# Designing a minibinder for a Streptomyces RNA-binding domain-containing protein

The target is an RNA-binding domain-containing protein from Streptomyces, and the sequence used may represent just one of its domains.

Target sequence: MVKDLKSALVTLDAQEPGSLLGLRETQWLDAKAAPYQLADPKAVEELAKDVAAFANGGGGIIVIGIATRPEHDEEVLDHIVGLNPAAVNVDQIRKLIRQWITPAPRGVRVGWSGADGERVVFIDVPEQAVGTLFVVLMAILENRQVRSSLHLVDL

Starting binder, a 69-residue miniprotein with two helices: SELLDLIEARIELVEEAIRELVDAYNRAPRSDREIRARIMRAIKHLRRIGDVLVRQYFRELAREEARQQ

Structure prediction before any mutation:
């Protein structure tokens, strides 16, 4: 039975994201039905803020591809929406986390979990060294088309 | 545009300053609460400046896109 951060990670690593259903969002678990739209600088900032919040706290998991429903004053993980593998670039997520949070959080894992038609992405943000401050940077420089074009030319 | 390049350069300077202050915060002894609090206030000021510059950047970008239409 999933009851804490460690058991949730065991379940995700075992490719069984359905075991998270029925859990409530809490200080270590955040669920999103849809992927971050990372072409939008606001979504990049949201991703960085979500990760930094766990890094500044006690660690946690973001699961993308699970819809929640309200129950009283809480949000409950209700059902797996599933993700198109083409809709999420996990390498891009890893890169943005390193680039847009200073210092870069240690040991962050981004991976897929689940089976065909019910796959989710999880971001595992481990507990960081006690007393370390993580700050989100201004997420616009990587999205400016002119500068991206110049970097491509250099390749 | 030259104006977008200038705003971006200012954002980069703010970013560099934030990185250095965060590093200093994290290297300062945790028992020295006064020094850490002063660094935190400086980080917050720089973050506020950065937010203003980001708004200016997107305002100018929208203005340039409108001129191209």
């Amino acid at each position: 039975m999933v009851k804490d951060l460690k058991s949730a990670l065991v379940t995700l690593d075992a490719q069984e994201p359905g075991s998270l259903l029925g859990l409530r969002e809490t200080q270590w678990l955040d669920a999103k039905a849809a992927p971050y739209q990372l072409a939008d600088p606001k979504a990049v900032e949201e991703l960085a803020k979500d990760v930094a919040a766990f890094a500044n706290g006690g660690g946690g998991i973001i699961v993308i591809g699970i819809a929640t429903r309200p129950e009283h004053d809480e949000e409950v993980l209700d059902h797996i929406v599933g993700l198109n593998p083409a809709a999420v670039n996990v390498d891009q997520i890893r890169k943005l986390i390193r680039q847009w949070i200073t210092p870069a959080p240690r040991g962050v894992r981004v991976g897929w979990s689940g089976a065909d038609g019910e796959r989710v992405v999880f971001i595992d943000v481990p507990e960081q060294a006690v007393g370390t401050l993580f700050v989100v940077l201004m997420a616009i420089l990587e999205n400016r088309q002119v500068r991206s074009s110049l970097h491509l030319v250099d390749l | 545009s030259e104006l977008l390049d200038l705003i971006e350069a200012r954002i980069e300077l703010v970013e560099e300053a934030i990185r250095e202050l965060v590093d200093a915060y994290n290297r300062a002894p945790r028992s020295d609460r006064e020094i850490r609090a002063r660094i935190m206030r400086a980080i917050k000021h720089l973050r506020r400046i950065g937010d203003v510059l980001v708004r200016q950047y997107f305002r100018e970008l929208a203005r340039e896109e409108a001129r191209q239409q």

The site consists mostly of target loops, including residues 131–145 and 150–152 along with Thr102 and Pro103. Nearby helices contribute Pro41, Gln99 and Trp100.

All structures and effects here come from comparing computed models, and none is measured. Each step makes substitutions in the binder and is judged against the parent, the best design up to that point.

## R47V/Y57F

Is R47V/Y57F predicted to be a better, worse or equivalent binder? Much worse, so the starting design remains the parent.

In helix 2, the binder's Arg47 forms a salt bridge with target Glu45 and rests against Met138, whereas the shorter valine makes no lasting contact. Phe57 meets target Ile140 as tyrosine does. The binder shifts, and its Ile18 and Val54 also lose Met138, suggesting that weaker packing around this methionine contributes.

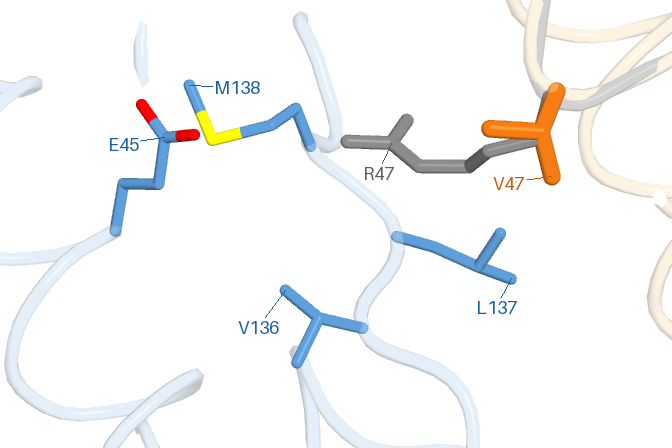
R47V near target Glu45 and Met138, with the old side chain gray, the new one orange and target residues blue. Throughout, dashed lines are the polar contacts of just the one model drawn; some don't hold up in repeat predictions, and the text doesn't count them.

## L4K/Y57F

What happens to predicted binding with L4K/Y57F? It stays about level, and the parent is kept.

Early in helix 1, the binder's Leu4 only grazes target Arg144, and lysine finds no stable partner. Phe57 preserves the Ile140 contact, so the tyrosine hydroxyl appears dispensable. Binder Glu8 loses its salt bridge to Arg144 without evident cost.

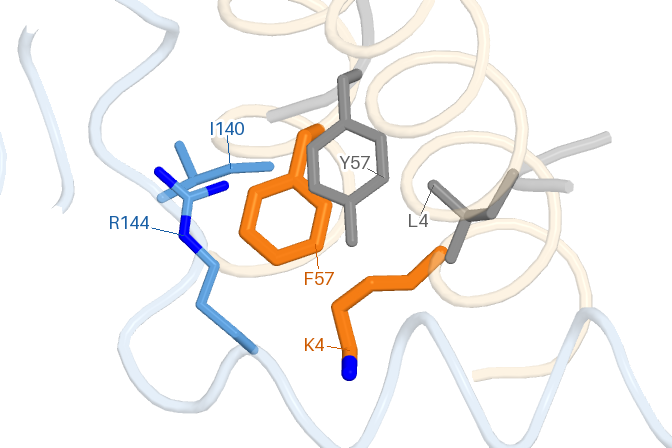
Y57F and L4K with target Ile140 and Arg144.

## E15N/R30L

Does E15N/R30L compromise predicted binding? No, it improves it, and this variant becomes the parent.

In helix 1, the binder's Glu15 lies against target Leu137. Asparagine keeps that contact, adds Met138 and hydrogen-bonds to the Met138 backbone. A small neutral amide plausibly suits an exposed backbone among hydrophobic side chains. In the binder's loop, Leu30 gives up arginine's hydrogen bond to the target Val130 backbone and just brushes Gly131. The contacts point toward Asn15, although neither substitution is tested alone.

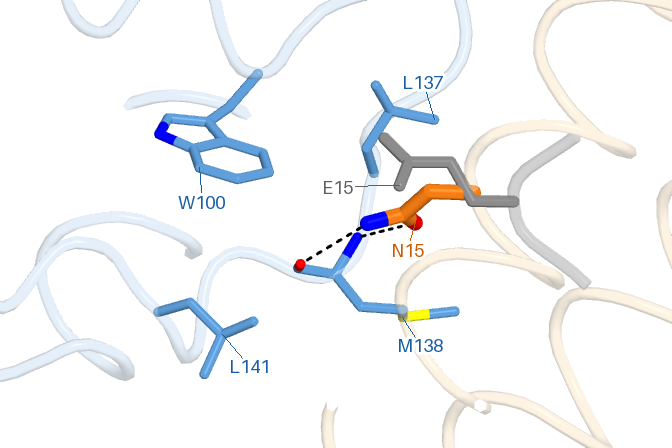
E15N beside target Trp100, Leu137, Met138 and Leu141.

## Y25F/D51G

Should Y25F/D51G bind better, worse or equivalently? About equivalently in the prediction, so neither substitution is kept.

The binder's Phe25 covers target Leu133 as tyrosine does, suggesting that the ring is what matters. Gly51 removes an aspartate close to the like-charged target Glu45 and only skims Met138. Relieving that repulsion brings no visible gain in this pair.

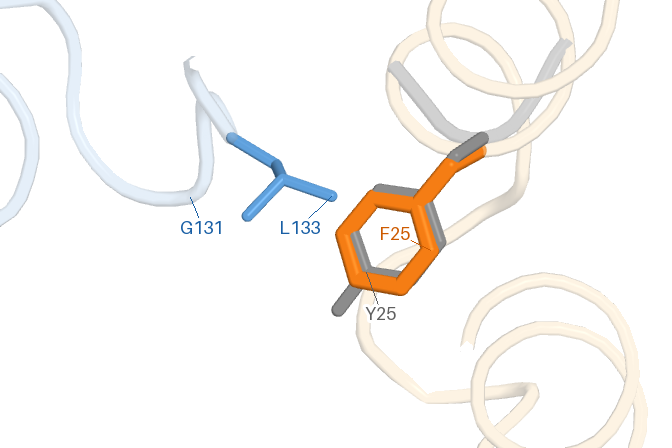
Y25F next to target Gly131 and Leu133.

## A9Y/E12M

How does binding respond to A9Y/E12M? It likely stays put, and so does the parent.

The binder's Ala9 has no regular partner, and tyrosine only grazes target Arg147 and Leu150. Met12 trades glutamate's packing against Leu141 for a faint touch on Arg147. Neither hydrophobic side chain appears to find a pocket.

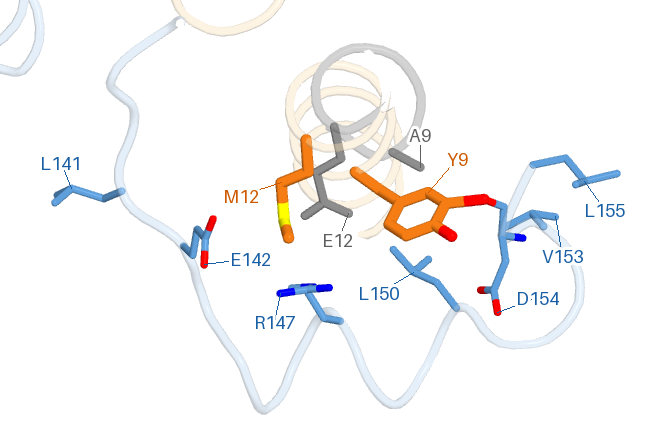
A9Y and E12M near target Leu141, Arg147 and Leu150.

## N15Q/V22R/L30M

Is N15Q/V22R/L30M expected to harm binding? Yes, severely, and it is discarded.

The variant has no reliable modelled placement, so its contacts cannot be read. In the parent, binder Val22 fits against target Thr102 and Val135, where a long, charged arginine may be hard to accommodate. Gln15 might also misplace the amide that bonds to Met138, while Met30 replaces a residue with little contact. These possibilities cannot be separated.

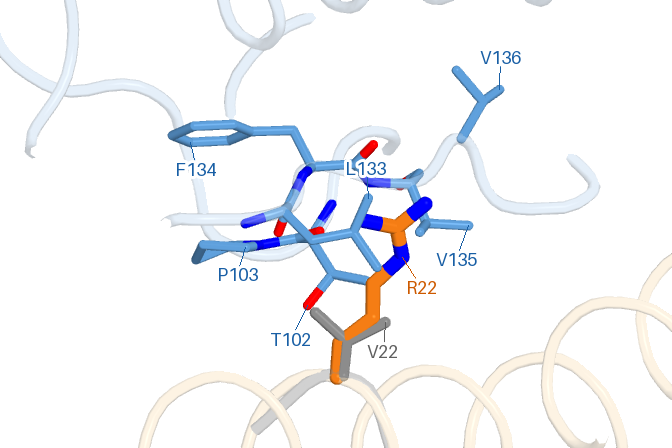
V22R, with the variant laid onto the earlier design's pose, near target Thr102, Leu133 and Val135.

## R47Q/D51K/F58Y

Is R47Q/D51K/F58Y better, worse or equivalent as a predicted binder? Better, and all three substitutions carry forward.

In the parent, binder Arg47 hydrogen-bonds to the target Val136 backbone but sits near the positive Lys49. Glutamine sheds both the bond and the repulsion while still packing against Met138. Lys51 removes the negative charge near Glu45 and lightly touches Met138. Tyr58 retains phenylalanine's contacts with target Pro41 and Ile140 and adds a hydrogen bond to the Leu141 backbone. Better charge matching and the new bond may both help.

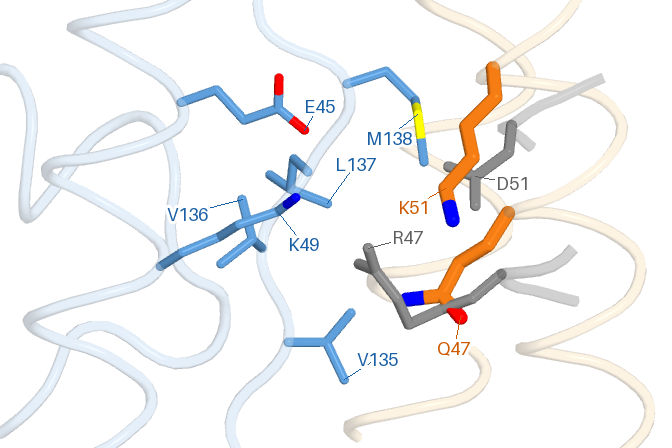
R47Q and D51K near target Glu45, Lys49, Val136 and Met138.

## R36Y/I43V/Y58R

What does R36Y/I43V/Y58R do to predicted binding? It drops sharply, and the parent stands.

The binder's Arg58 lies against target Lys42, abandoning tyrosine's contacts with Pro41, Ile140 and Leu141. Binder Val54 loses Ile140 too. Tyr36 forfeits arginine's hydrogen bond to the Gly131 backbone and only brushes Leu133, while Val43 keeps isoleucine's contact with Val135. Losing the ring at 58 is a plausible main cause.

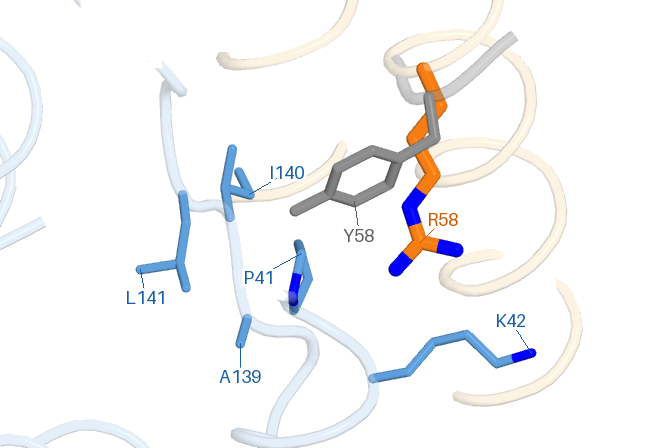
Y58R among target Pro41, Lys42, Ile140 and Leu141.

## L4E/L13F

Does L4E/L13F weaken predicted binding? No, it roughly matches the parent, which is retained.

The binder's Glu4 gains a salt bridge to target Arg144, which leucine does not engage here. Phe13 loses leucine's contact with target Leu152. The changes may offset each other, or both may be minor.

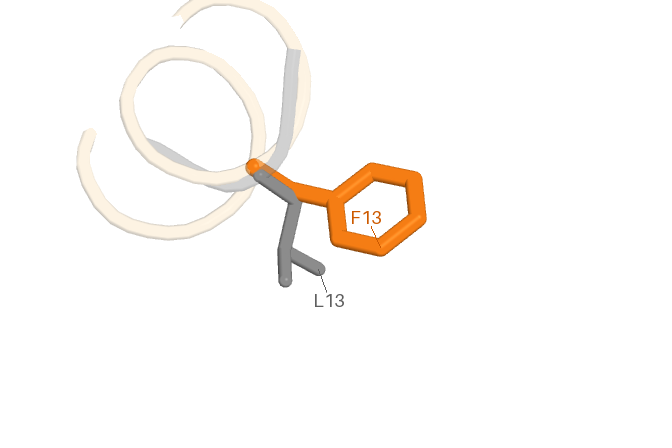
L13F, with the old binder laid onto the new pose and no target residue close enough to draw.

## R36L/K51V

Does R36L/K51V come out better, worse or equivalent? Predicted binding is about equivalent, so the parent is unchanged.

The binder's Leu36 loses the hydrogen bond to target Gly131, and Val51 skims Met138 just as lysine does. Neither that bond nor a positive charge at 51 seems necessary.

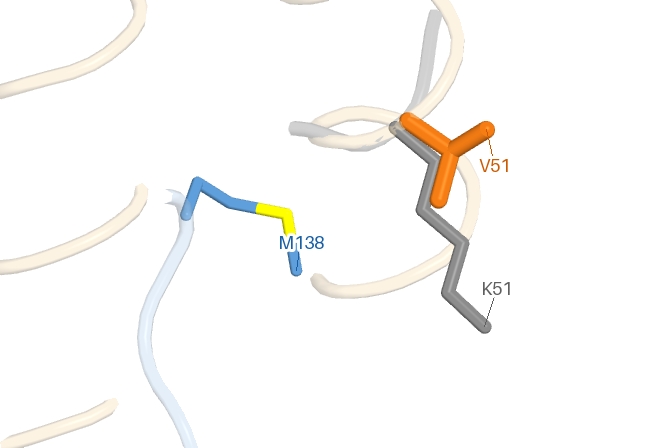
K51V beside target Met138.

## N15L/Q47F/Y58P

Which way does binding move with N15L/Q47F/Y58P? It likely goes down, and the variant is set aside.

The binder's Leu15 touches target Leu137 and Ala139, but its side chain cannot make asparagine's hydrogen bond. Phe47 leaves Met138 for Val135, Leu137 and residues 150–152. Pro58, a poor helix former, loses tyrosine's contacts. The binder moves, and its Glu8 and Ile11 lose Ile140. The new hydrophobic packing apparently fails to replace the original fit.

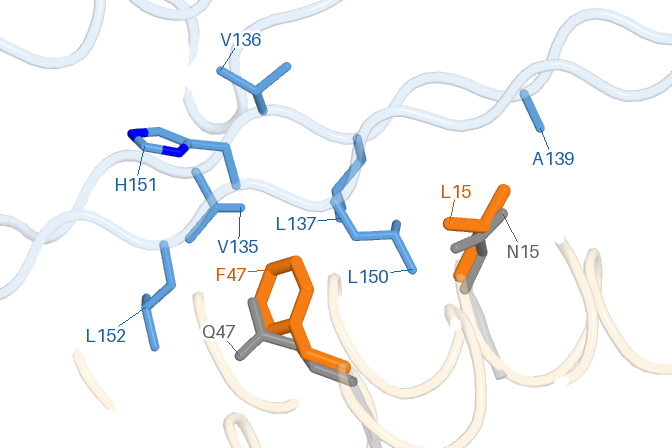
Q47F and N15L, with the old binder laid onto the new pose, near target Val135, Leu137, Ala139 and Leu152.

## S1W/G50F

Does S1W/G50F impair predicted binding? Yes, by a large margin, so the parent stays.

Replacing the binder's uninvolved Ser1 with tryptophan adds only a slight touch on target Arg144. In helix 2, Gly50 just meets Met138, whereas phenylalanine presses against both Leu137 and Met138. Binder Asn15 and Gln47 then lose their Met138 packing, and Val54 loses Ile140. The ring probably occupies space that lets its neighbors approach the target.

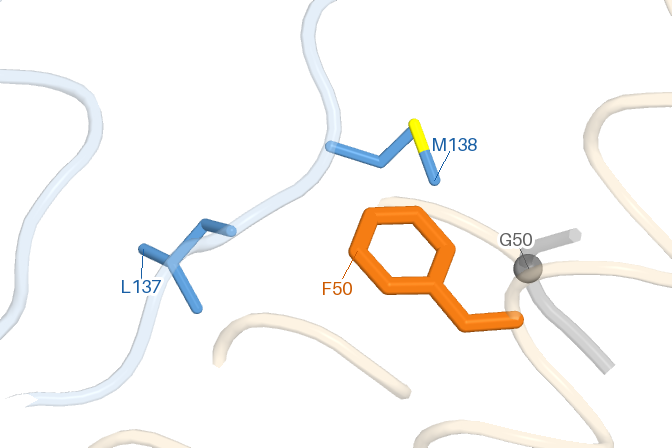
G50F next to target Leu137 and Met138.

## N26R/Y58E

Is N26R/Y58E a better, worse or equivalent binder in the model? Far worse, and it is not adopted.

The binder's Asn26 nestles against target Thr132 and Leu133 and hydrogen-bonds to the Leu133 backbone. Arginine only grazes Pro103, Gly131 and Thr132. Glu58 retains none of tyrosine's contacts, the binder shifts, and its Val54 loses Ile140. Both ends of the interface loosen, so either substitution could be responsible.

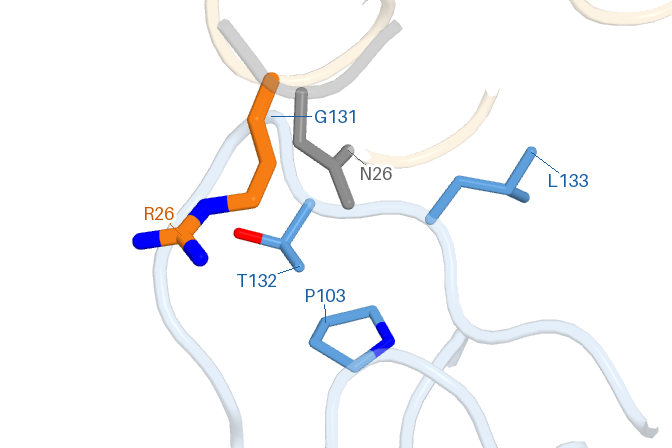
N26R near target Pro103, Gly131, Thr132 and Leu133.

## E8Q/M40A/K51E

What becomes of predicted binding with E8Q/M40A/K51E? It holds about steady, and the parent remains.

The binder's Gln8 keeps target Ile140 but loses glutamate's contact with Arg144 and its hydrogen bond to the Gln145 backbone. Ala40 gives up methionine's contact with Leu133. Glu51 skims Met138 despite the reversed charge. These lost contacts appear secondary, and charge at 51 looks an unlikely source of the earlier gain.

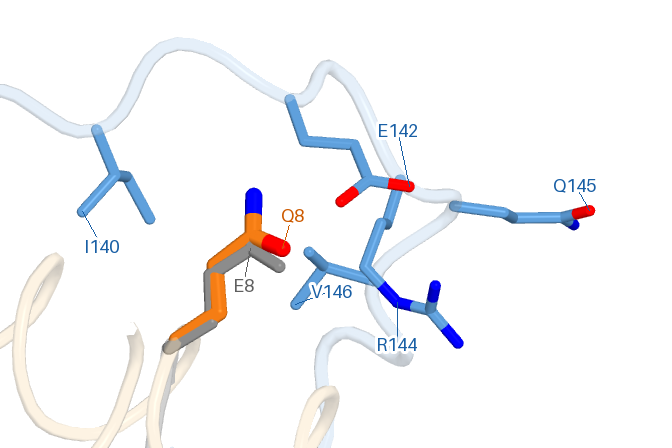
E8Q near target Ile140, Arg144 and Gln145.

## S1N/R36F

Is predicted binding compromised by S1N/R36F? No, it is comparable, and the parent is kept.

Neither serine nor asparagine at binder position 1 engages the target. Phe36 loses the Gly131 hydrogen bond, and binder Met40 loses target Leu133. Both contacts again look expendable.

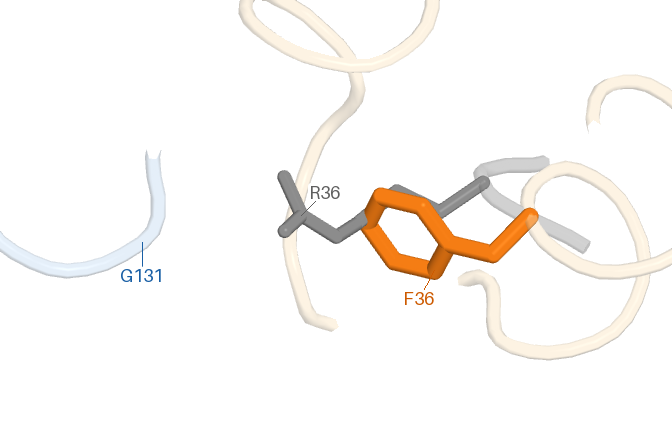
R36F near target Gly131.

## L4H/I18K/Y58F

Should L4H/I18K/Y58F bind better, worse or equivalently? The prediction is worse, so the parent holds.

The binder's His4, like leucine, has no steady partner. Ile18 rests on target Val135 and Leu137, whereas lysine keeps Leu137, loses Val135 and hydrogen-bonds to the Val136 backbone. Phe58 keeps Ile140 and reaches Leu155 but loses Pro41 and the Leu141 hydrogen bond. The binder shifts, and its Gln47 leaves Met138. A charge on a hydrophobic patch, the missing hydroxyl, or both could explain the decline.

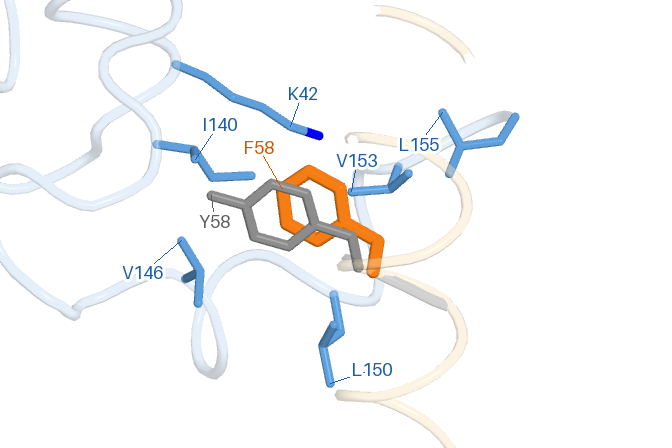
Y58F, with the old binder laid onto the new pose, near target Lys42, Ile140 and Leu155.

## E8D/N15Y

What happens to binding in the E8D/N15Y variant? It likely falls, and the variant is dropped.

The binder's Asp8, shorter than glutamate, only brushes target Ile140 and loses Arg144 and Gln145. Tyr15 retains asparagine's contacts, including a hydrogen bond to the Met138 backbone, and adds Trp100. However, the binder shifts, its Arg19 loses Leu137 and its Gln47 loses Met138. The bond alone is evidently insufficient, and size at 15 or reach at 8 may matter.

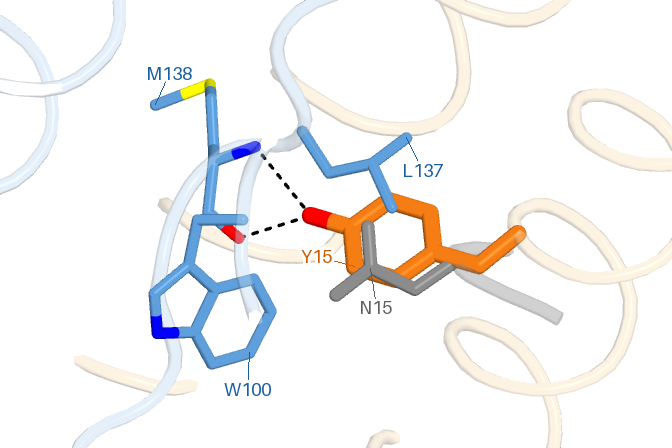
N15Y beside target Trp100, Leu137 and Met138.

## E8R/E12D/Y57F

Does E8R/E12D/Y57F cost any predicted binding? No, it roughly matches the parent and does not replace it.

The binder's Arg8 keeps target Ile140 and exchanges the Arg144 and Gln145 contacts for a salt bridge to Glu142. Asp12 loses faint contacts with Gln145 and Leu150, while Phe57 still meets Ile140. Position 8 seems to accept either charge if it reaches that isoleucine.

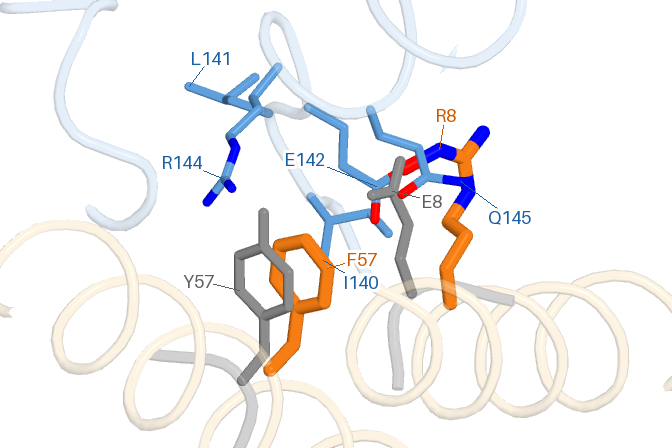
E8R and Y57F near target Ile140, Glu142 and Arg144.

## What the target wants from a binder

The best design carries E15N/R30L/R47Q/D51K/F58Y. It is predicted to bind far better than the start, with a confidently modelled interface.

Final sequence: SELLDLIEARIELVNEAIRELVDAYNRAPLSDREIRARIMRAIKHLQRIGKVLVRQYYRELAREEARQQ

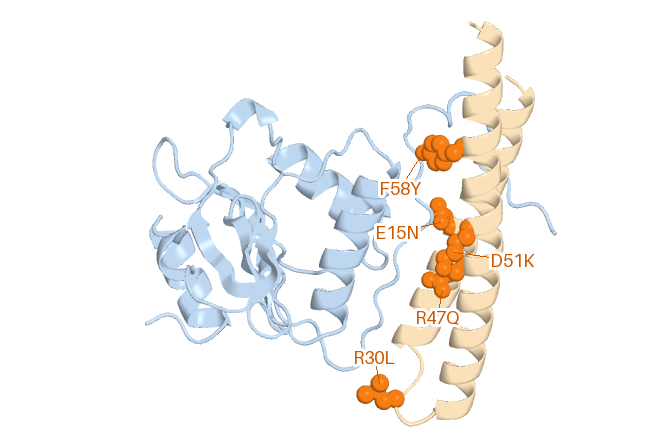
The whole final complex, with the target pale blue, the binder pale orange and side chains that differ from the start as orange spheres.

The predictions favor two helices that cover the target's hydrophobic loop residues and hydrogen-bond to the backbone between them. Because the substitutions come in groups, individual preferences are inferences.

On binder helix 1, they favor a compact amide at 15 for the Met138 backbone and another at 26 for the Leu133 backbone. Aliphatic Ile18 and Val22 cover target Val135, and an aromatic ring at 25 covers Leu133. On helix 2, they favor neutral Gln47 against Met138, room at Gly50, and Tyr58 packed against Pro41 and Ile140 while bonding to Leu141. Binder Ile11, Val54 and an aromatic residue at 57 further surround Ile140, along with a sufficiently long side chain at 8.

Binder positions 4, 9, 12, 36, 40 and 51 appear more forgiving, and new salt bridges at the edge bring no clear gain. The predictions argue against bulk at 15 or 50, positive charge at 18, 22 or 26, valine or phenylalanine at 47, and loss of the ring at 58.